Reading a nanobody interface on ClpS, edit by edit

The surface this binder covers is made of a helix, a neighbouring strand and the loops around them, and it mixes aromatic and aliphatic side chains with charged groups and exposed backbone. It belongs to the ATP-dependent Clp protease adaptor ClpS from Sciscionella, and the binder is a 126-residue nanobody. All structures and effects on binding here come from computational modelling, not from measurement.

Target sequence: MVRLSLISDDVNASEAVAYALHRVFGWSEGIAASYARRAHADGSVELGSYPERGEAEELAARLLAFGMLARITPEEATDA

Starting nanobody: QVQLVESGGGLVQAGDSLRLSCAASGRTSSIKAMAWFRQAPGKEREFVAAIEFVDDSTYYADSVRGRFTISKDNAKNTVNLRMNSLKSEDTAIYYCAASGIPMSSLIPRPGRYYYWGQGTQVTVSS

Here is the predicted structure of the unmutated complex.
């Protein structure tokens, strides 16, 4: 499992972030806006966990095409 | 790793109400969505209801819309399904499922739900 996160920056307006998320992931506009607001508030937001790194890398590349920065990190084994 | 445990199933009469609960444990912070599916004997597993964790948006299959309500209790890592006006065709094993990705593109795709409970039987007699 790997974790895909969006990294907030000063360049992109929240609406542009939401549009990119809507287009890349096919999420509803409401869901995309919620994640964009979380990214703005927290500096980053977890977009999801993926079984294969290759899938996360493809999504990160699509986000980059919209000017959105993403980070892929290994999923930690934790007890929670 | 996430573990899911369903409870609240049972035998009821048509028109009755029942409340199912699904308790999540383990790495629950990675959960983005949770859902209920059901499977009647001889039928395929079908989507019932889901809740998106980022904003508590809810989704329902047409066959249960207006009768069933999904809700989340963040303090207990629990998702509930309140089932009202039960019908004999609601008889099934009800499964709780969880995903590490948002579900707006997952409905009704059971293959994108990474974690599953063992199921709880709901039987509605007429």
């Amino acid at each position: 499992m790997v974790r895909l996160s969006l990294i907030s920056d000063d360049v992109n307006a929240s609406e542009a972030v939401a549009y990119a998320l809507h287009r890349v992931f096919g999420w509803s506009e409401g869901i995309a806006a919620s994640y964009a607001r979380r990214a703005h508030a927290d500096g980053s937001v977890e977009l999801g966990s993926y079984p294969e790194r290759g899938e996360a890398e493809e999504l990160a590349a699509r986000l980059l095409a919209f000017g959105m920065l993403a980070r892929i990190t290994p999923e930690e084994a934790t007890d929670a | 790793q996430v573990q899911l445990v369903e409870s609240g199933g049972g035998l009821v009469q048509a028109g009755d109400s029942l409340r199912l609960s699904c308790a999540a444990s383990g790495r629950t912070s990675s959960i983005k969505a949770m859902a209920w599916f059901r499977q009647a004997p001889g039928k395929e597993r079908e989507f019932v209801a889901a809740i998106e964790f980022v904003d508590d948006s809810t989704y329902y299959a047409d066959s249960v819309r207006g009768r069933f309500t999904i809700s989340k209790d963040n303090a207990k890592n629990t998702v509930n399904l309140r089932m009202n006006s039960l019908k004999s065709e609601d008889t099934a094993i009800y499964y709780c499922a969880a995903s590490g990705i948002p579900m707006s593109s997952l409905i009704p795709r059971p293959g994108r739900y990474y974690y599953w409970g063992q199921g709880t039987q709901v039987t509605v007699s007429s």

Residues are numbered sequentially along each chain, not by an antibody scheme. Edits are always in the binder, and each variant is compared with the parent, the best design so far.

At the start, the binder's CDR1 reaches target E46 and E76. CDR2 lies against the helix carrying target I31, S34, Y35 and R38. CDR3 follows the strand at target G48 to Y50, with binder P102 resting against target W27 and Y35.

What does K32R/I101G, in CDR1 and CDR3, do to the starting design? Prediction: the pair is harmful. In the parent, binder K32 forms a salt bridge with target E46, and binder I101 lies against target G48 and Y50. The variant cannot be placed reliably on the target. Arginine keeps the charge while glycine removes a whole side chain, so lost packing is a plausible cause, although either edit could be responsible.

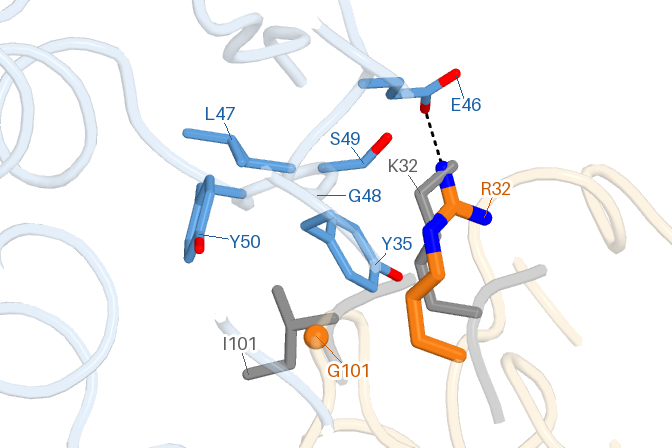
K32R/I101G near target Y35 and E46 to Y50, with old side chains in gray, new ones in orange and target residues in blue. Each close-up shows one of several predicted models, with close polar atoms joined by dashes; the text counts only contacts that most of the models share.

How does R27Y/D55S, in CDR1 and CDR2, compare? Prediction: the effect is negative. Binder R27 sits near the like-charged target R3 but also hydrogen-bonds to the backbone of target E76, while binder D55 only grazes the helix. Tyrosine would relieve the repulsion, perhaps at the cost of that bond. With no dependable model of the complex, the cause stays open.

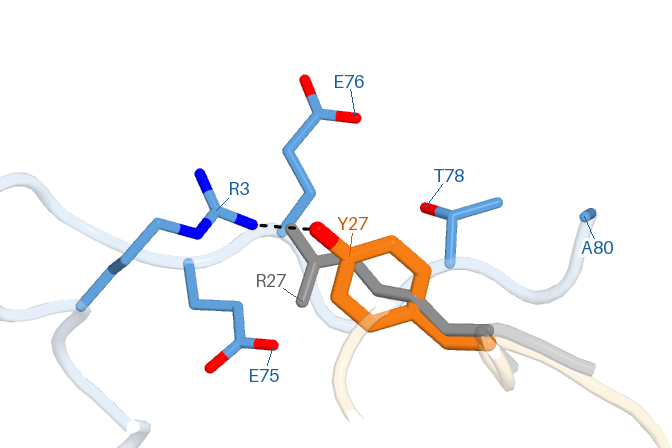
R27Y beside target R3, E75, E76 and T78.

What follows from Y59F, which removes a hydroxyl in CDR2? Prediction: it is harmless, with about no change. Binder Y59 just brushes target I31, and phenylalanine makes no lasting contact. The bond from binder R27 to target E76 also disappears, without evident cost. Position 59 seems peripheral, and the parent is kept.

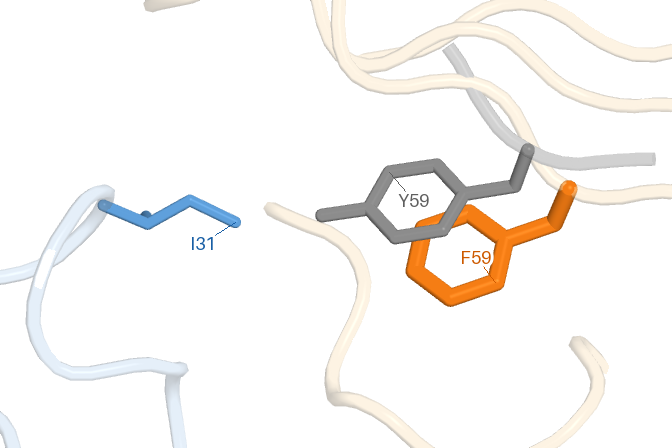
Y59F beside target I31.

What about K32D/V54W, in CDR1 and CDR2? Prediction: these edits are harmful. Aspartate puts a negative charge where lysine pairs with target E46. Binder V54 nestles among target I31, S34, Y35 and R38, and its backbone hydrogen-bonds to R38, so tryptophan may be too large there. Repulsion and crowding are both inferences, since the variant finds no convincing position.

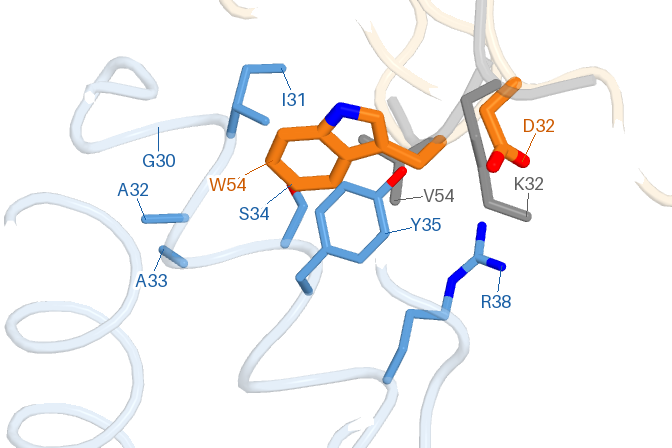
K32D/V54W laid onto the parent's pose, with target G30 to Y35 and R38.

How does the CDR3 pair R112I/Y114N fare? Prediction: its effect is negative. Binder R112 has no stable contact in this parent, but binder Y114 touches target M1 and P51 and hydrogen-bonds to the backbone of target S49. The shorter asparagine may not reach these partners, or isoleucine may disturb the loop. The modelled complex is too uncertain to tell.

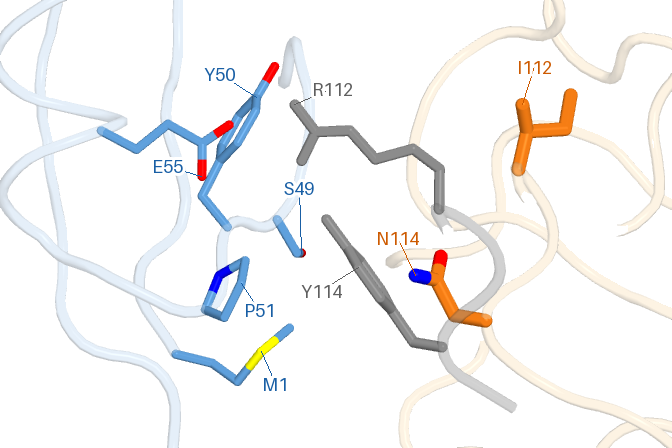
R112I/Y114N near target M1, S49, Y50, P51 and E55.

What happens with G100L in CDR3? Prediction: the edit is helpful. Binder G100 makes a backbone-to-backbone hydrogen bond with target S49. Leucine keeps that bond and adds side-chain contact with target M1 and S49. Binder Y114 loses its bond to S49 and its contact with P51, so the new packing appears to outweigh those losses. This variant becomes the parent.

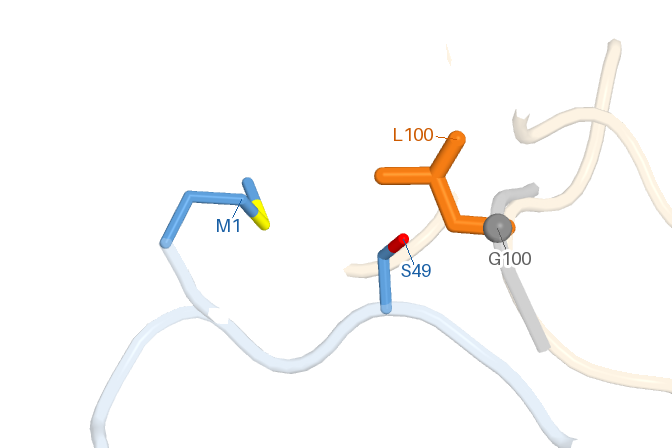
G100L beside target M1 and S49.

How does V54I/I101T, in CDR2 and CDR3, change matters? Prediction: the effect is positive. Binder I54 keeps valine's contacts with target S34, Y35 and R38, including the backbone bond, but no longer lies against I31. Binder T101 holds target Y50 and gives up G48. Both edits preserve a branch at the beta carbon, which may maintain the loops' shapes, but the contacts do not explain the gain. Both are carried forward.

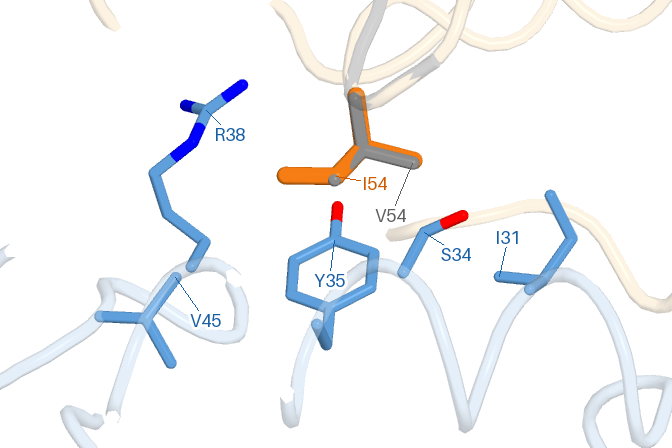
V54I among target I31, S34, Y35, R38 and V45.

And I54L/P102I, in the same two loops? Prediction: this pair is very harmful. Leucine moves the branch point of the side chain that fits against the target helix. Isoleucine replaces the rigid proline ring lying against target W27 and Y35, and frees the CDR3 backbone. No reliable binding pose emerges. Either edit could spoil the fit, suggesting that matching hydrophobicity is not enough.

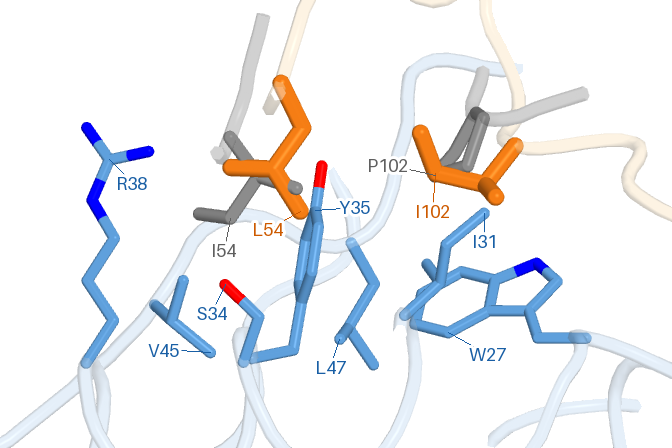
I54L/P102I with target W27, I31, S34, Y35, R38 and L47.

What does K32Q do on its own in CDR1? Prediction: it is harmful. Binder Q32 gains a hydrogen bond to target Y35 but loses lysine's salt bridge and packing with target E46. That bond alone apparently does not make up for leaving the strand.

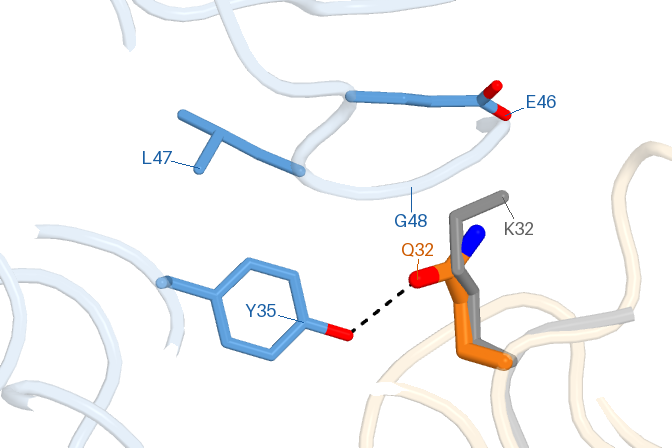
K32Q beside target Y35, E46, L47 and G48.

How does K32H/Y114N, in CDR1 and CDR3, compare? Prediction: the pair is helpful. Binder H32 also gives up the salt bridge and hydrogen-bonds to target Y35, but its ring additionally lies against target Y35, E46, L47 and G48. Spanning helix and strand may be what glutamine lacks, which would make a salt bridge dispensable.

Binder position 114 has no stable contact before or after, which may be why asparagine is tolerated this time. A salt bridge that the parent makes between binder R112 and target E55 is lost. Histidine is the likelier contributor, though it is not tested alone, and both edits pass into the parent.

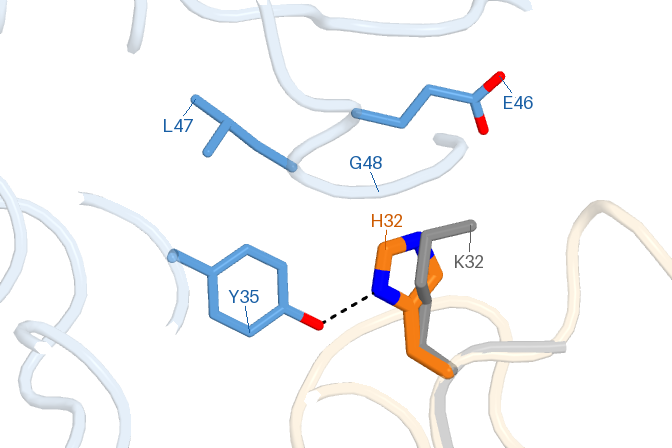
K32H beside target Y35, E46, L47 and G48.

What is the effect of H32T/D55H, in CDR1 and CDR2? Prediction: it is strongly negative. Threonine is probably too short to span helix and strand as binder H32 does. Binder D55, which in this parent touches and hydrogen-bonds to target S34, becomes a bulkier ring without the negative charge. The variant has no trustworthy placement, and either edit may be to blame.

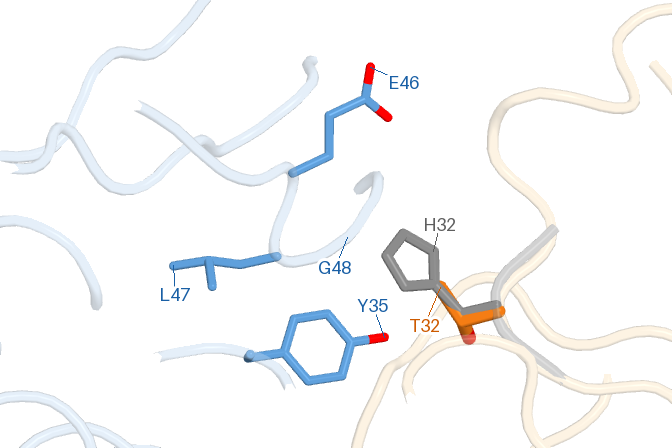
H32T laid onto the parent's pose, with target Y35 and E46 to G48.

What comes of L100G/S104G in CDR3? Prediction: the pair does a great deal of harm. Binder G100 retains the backbone bond to target S49 but loses leucine's packing with M1 and S49. Binder G104 loses serine's contact with target W27. The result agrees with the earlier gain from G100L, though the edit at 104 and a more flexible loop may add to the damage.

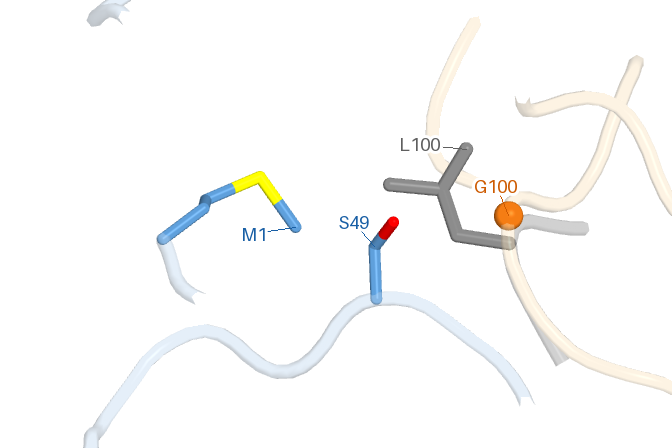
L100G beside target M1 and S49.

Where does G26Y/R27M in CDR1 lead? Prediction: the effect is positive. In this parent, binder R27 forms salt bridges with target E75 and D79 and touches T78, but still sits near target R3. Methionine removes both attraction and repulsion, and only skims D79. Binder position 26 makes no lasting contact as glycine or tyrosine.

Elsewhere, binder S29 and S30 gain hydrogen bonds to target E75 and E46 respectively, while binder L100 loses contact with target M1. The loop may be settling into a better position, though neither edit can be credited separately. The pair is carried forward.

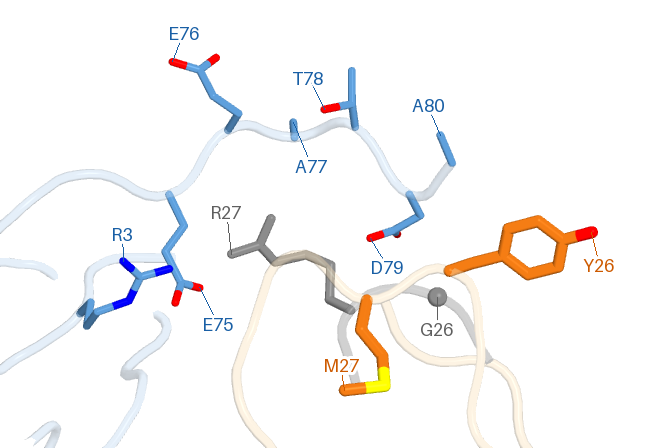
G26Y/R27M near target R3 and E75 to A80.

What does S104F do in CDR3? Prediction: it is very harmful. Binder S104 rests against target W27 and, in this parent, hydrogen-bonds to the backbone of target S28. Phenylalanine touches target G26, W27 and S28 but cannot make that bond, and binder I54 loses its backbone bond to target R38. The ring may push the binder out of position despite covering more surface.

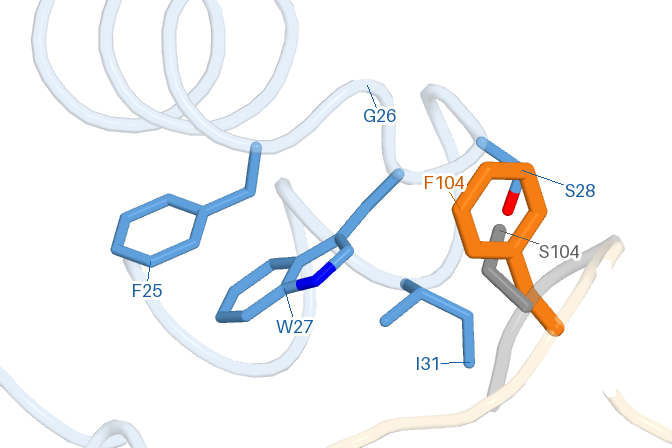
S104F beside target F25, G26, W27, S28 and I31.

How does D55Y/S104Y, in CDR2 and CDR3, fare? Prediction: the effect is strongly negative. Large rings replace the small side chains that hydrogen-bond to target S34 and S28, and the model cannot settle on a complex. Crowding at binder position 104 would fit the phenylalanine result, but D55Y may contribute too.

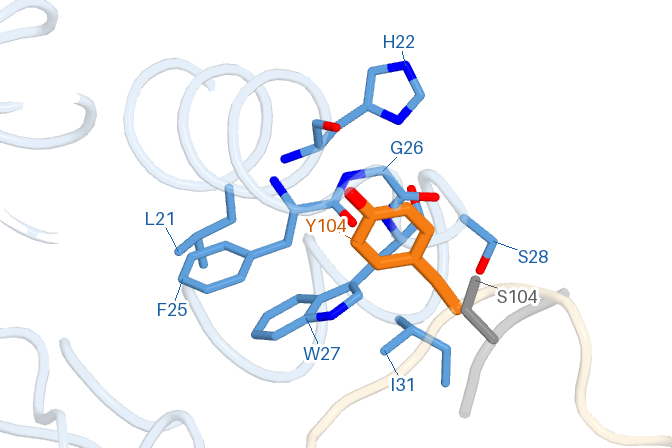
S104Y laid onto the parent's pose, with target L21, H22, F25 to S28 and I31.

What about the adjacent CDR2 edits I54A/D55Q? Prediction: they are very harmful. Alanine removes most of the side chain lying against target S34, Y35 and R38. Glutamine is longer than aspartate and neutral, so it may miss the bond to target S34. A loosened grip on the helix is plausible, but no credible pose is available to confirm it.

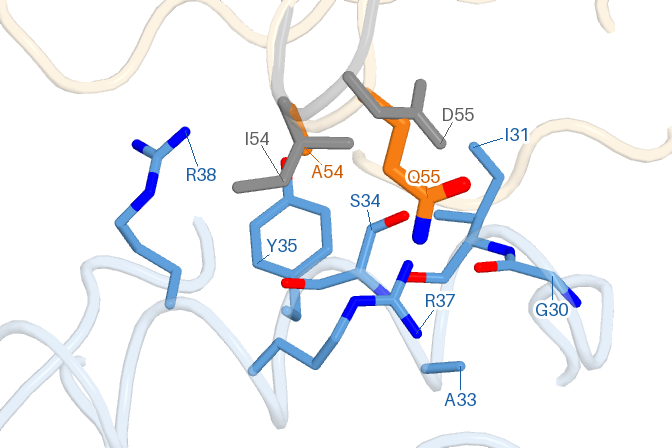
I54A/D55Q laid onto the parent's pose, with target I31, S34, Y35, R37 and R38.

The best design overall carries G26Y/R27M/K32H/V54I/G100L/I101T/Y114N. It is predicted to bind far better than the start, and its interface is modelled with confidence.

Final nanobody: QVQLVESGGGLVQAGDSLRLSCAASYMTSSIHAMAWFRQAPGKEREFVAAIEFIDDSTYYADSVRGRFTISKDNAKNTVNLRMNSLKSEDTAIYYCAASLTPMSSLIPRPGRYNYWGQGTQVTVSS

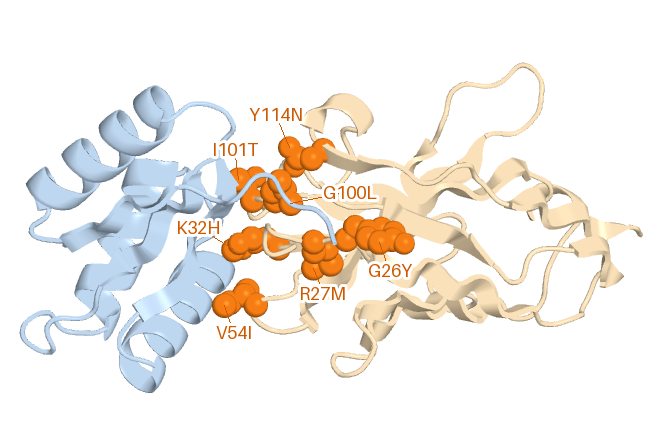
The whole final complex, with the target in pale blue, the binder in pale orange and side chains that differ from the start as orange spheres.

On the target helix, the predictions favor a beta-branched hydrophobic residue at binder position 54 against target S34, Y35 and R38, with binder D55 bonding to S34 and binder E52 lying against I31. Between helix and strand they favor histidine at binder position 32, which combines a bond to target Y35 with packing along E46 to G48. Nearby, the small hydroxyl side chains of binder S29 and S30 meet target E75 and E46.

In CDR3 they favor leucine at 100, with its backbone paired to target S49, threonine at 101 against target Y50, proline at 102 against target W27 and Y35, and serine at 104 bonding to the backbone of target S28.

The clearest things to avoid are a bulky ring at binder position 104, glutamine at 32 and a return to glycine at 100. The predictions also discourage replacing binder D55 or P102, putting glycine at 101, or placing alanine, leucine or tryptophan at 54, though those warnings rest only on paired edits.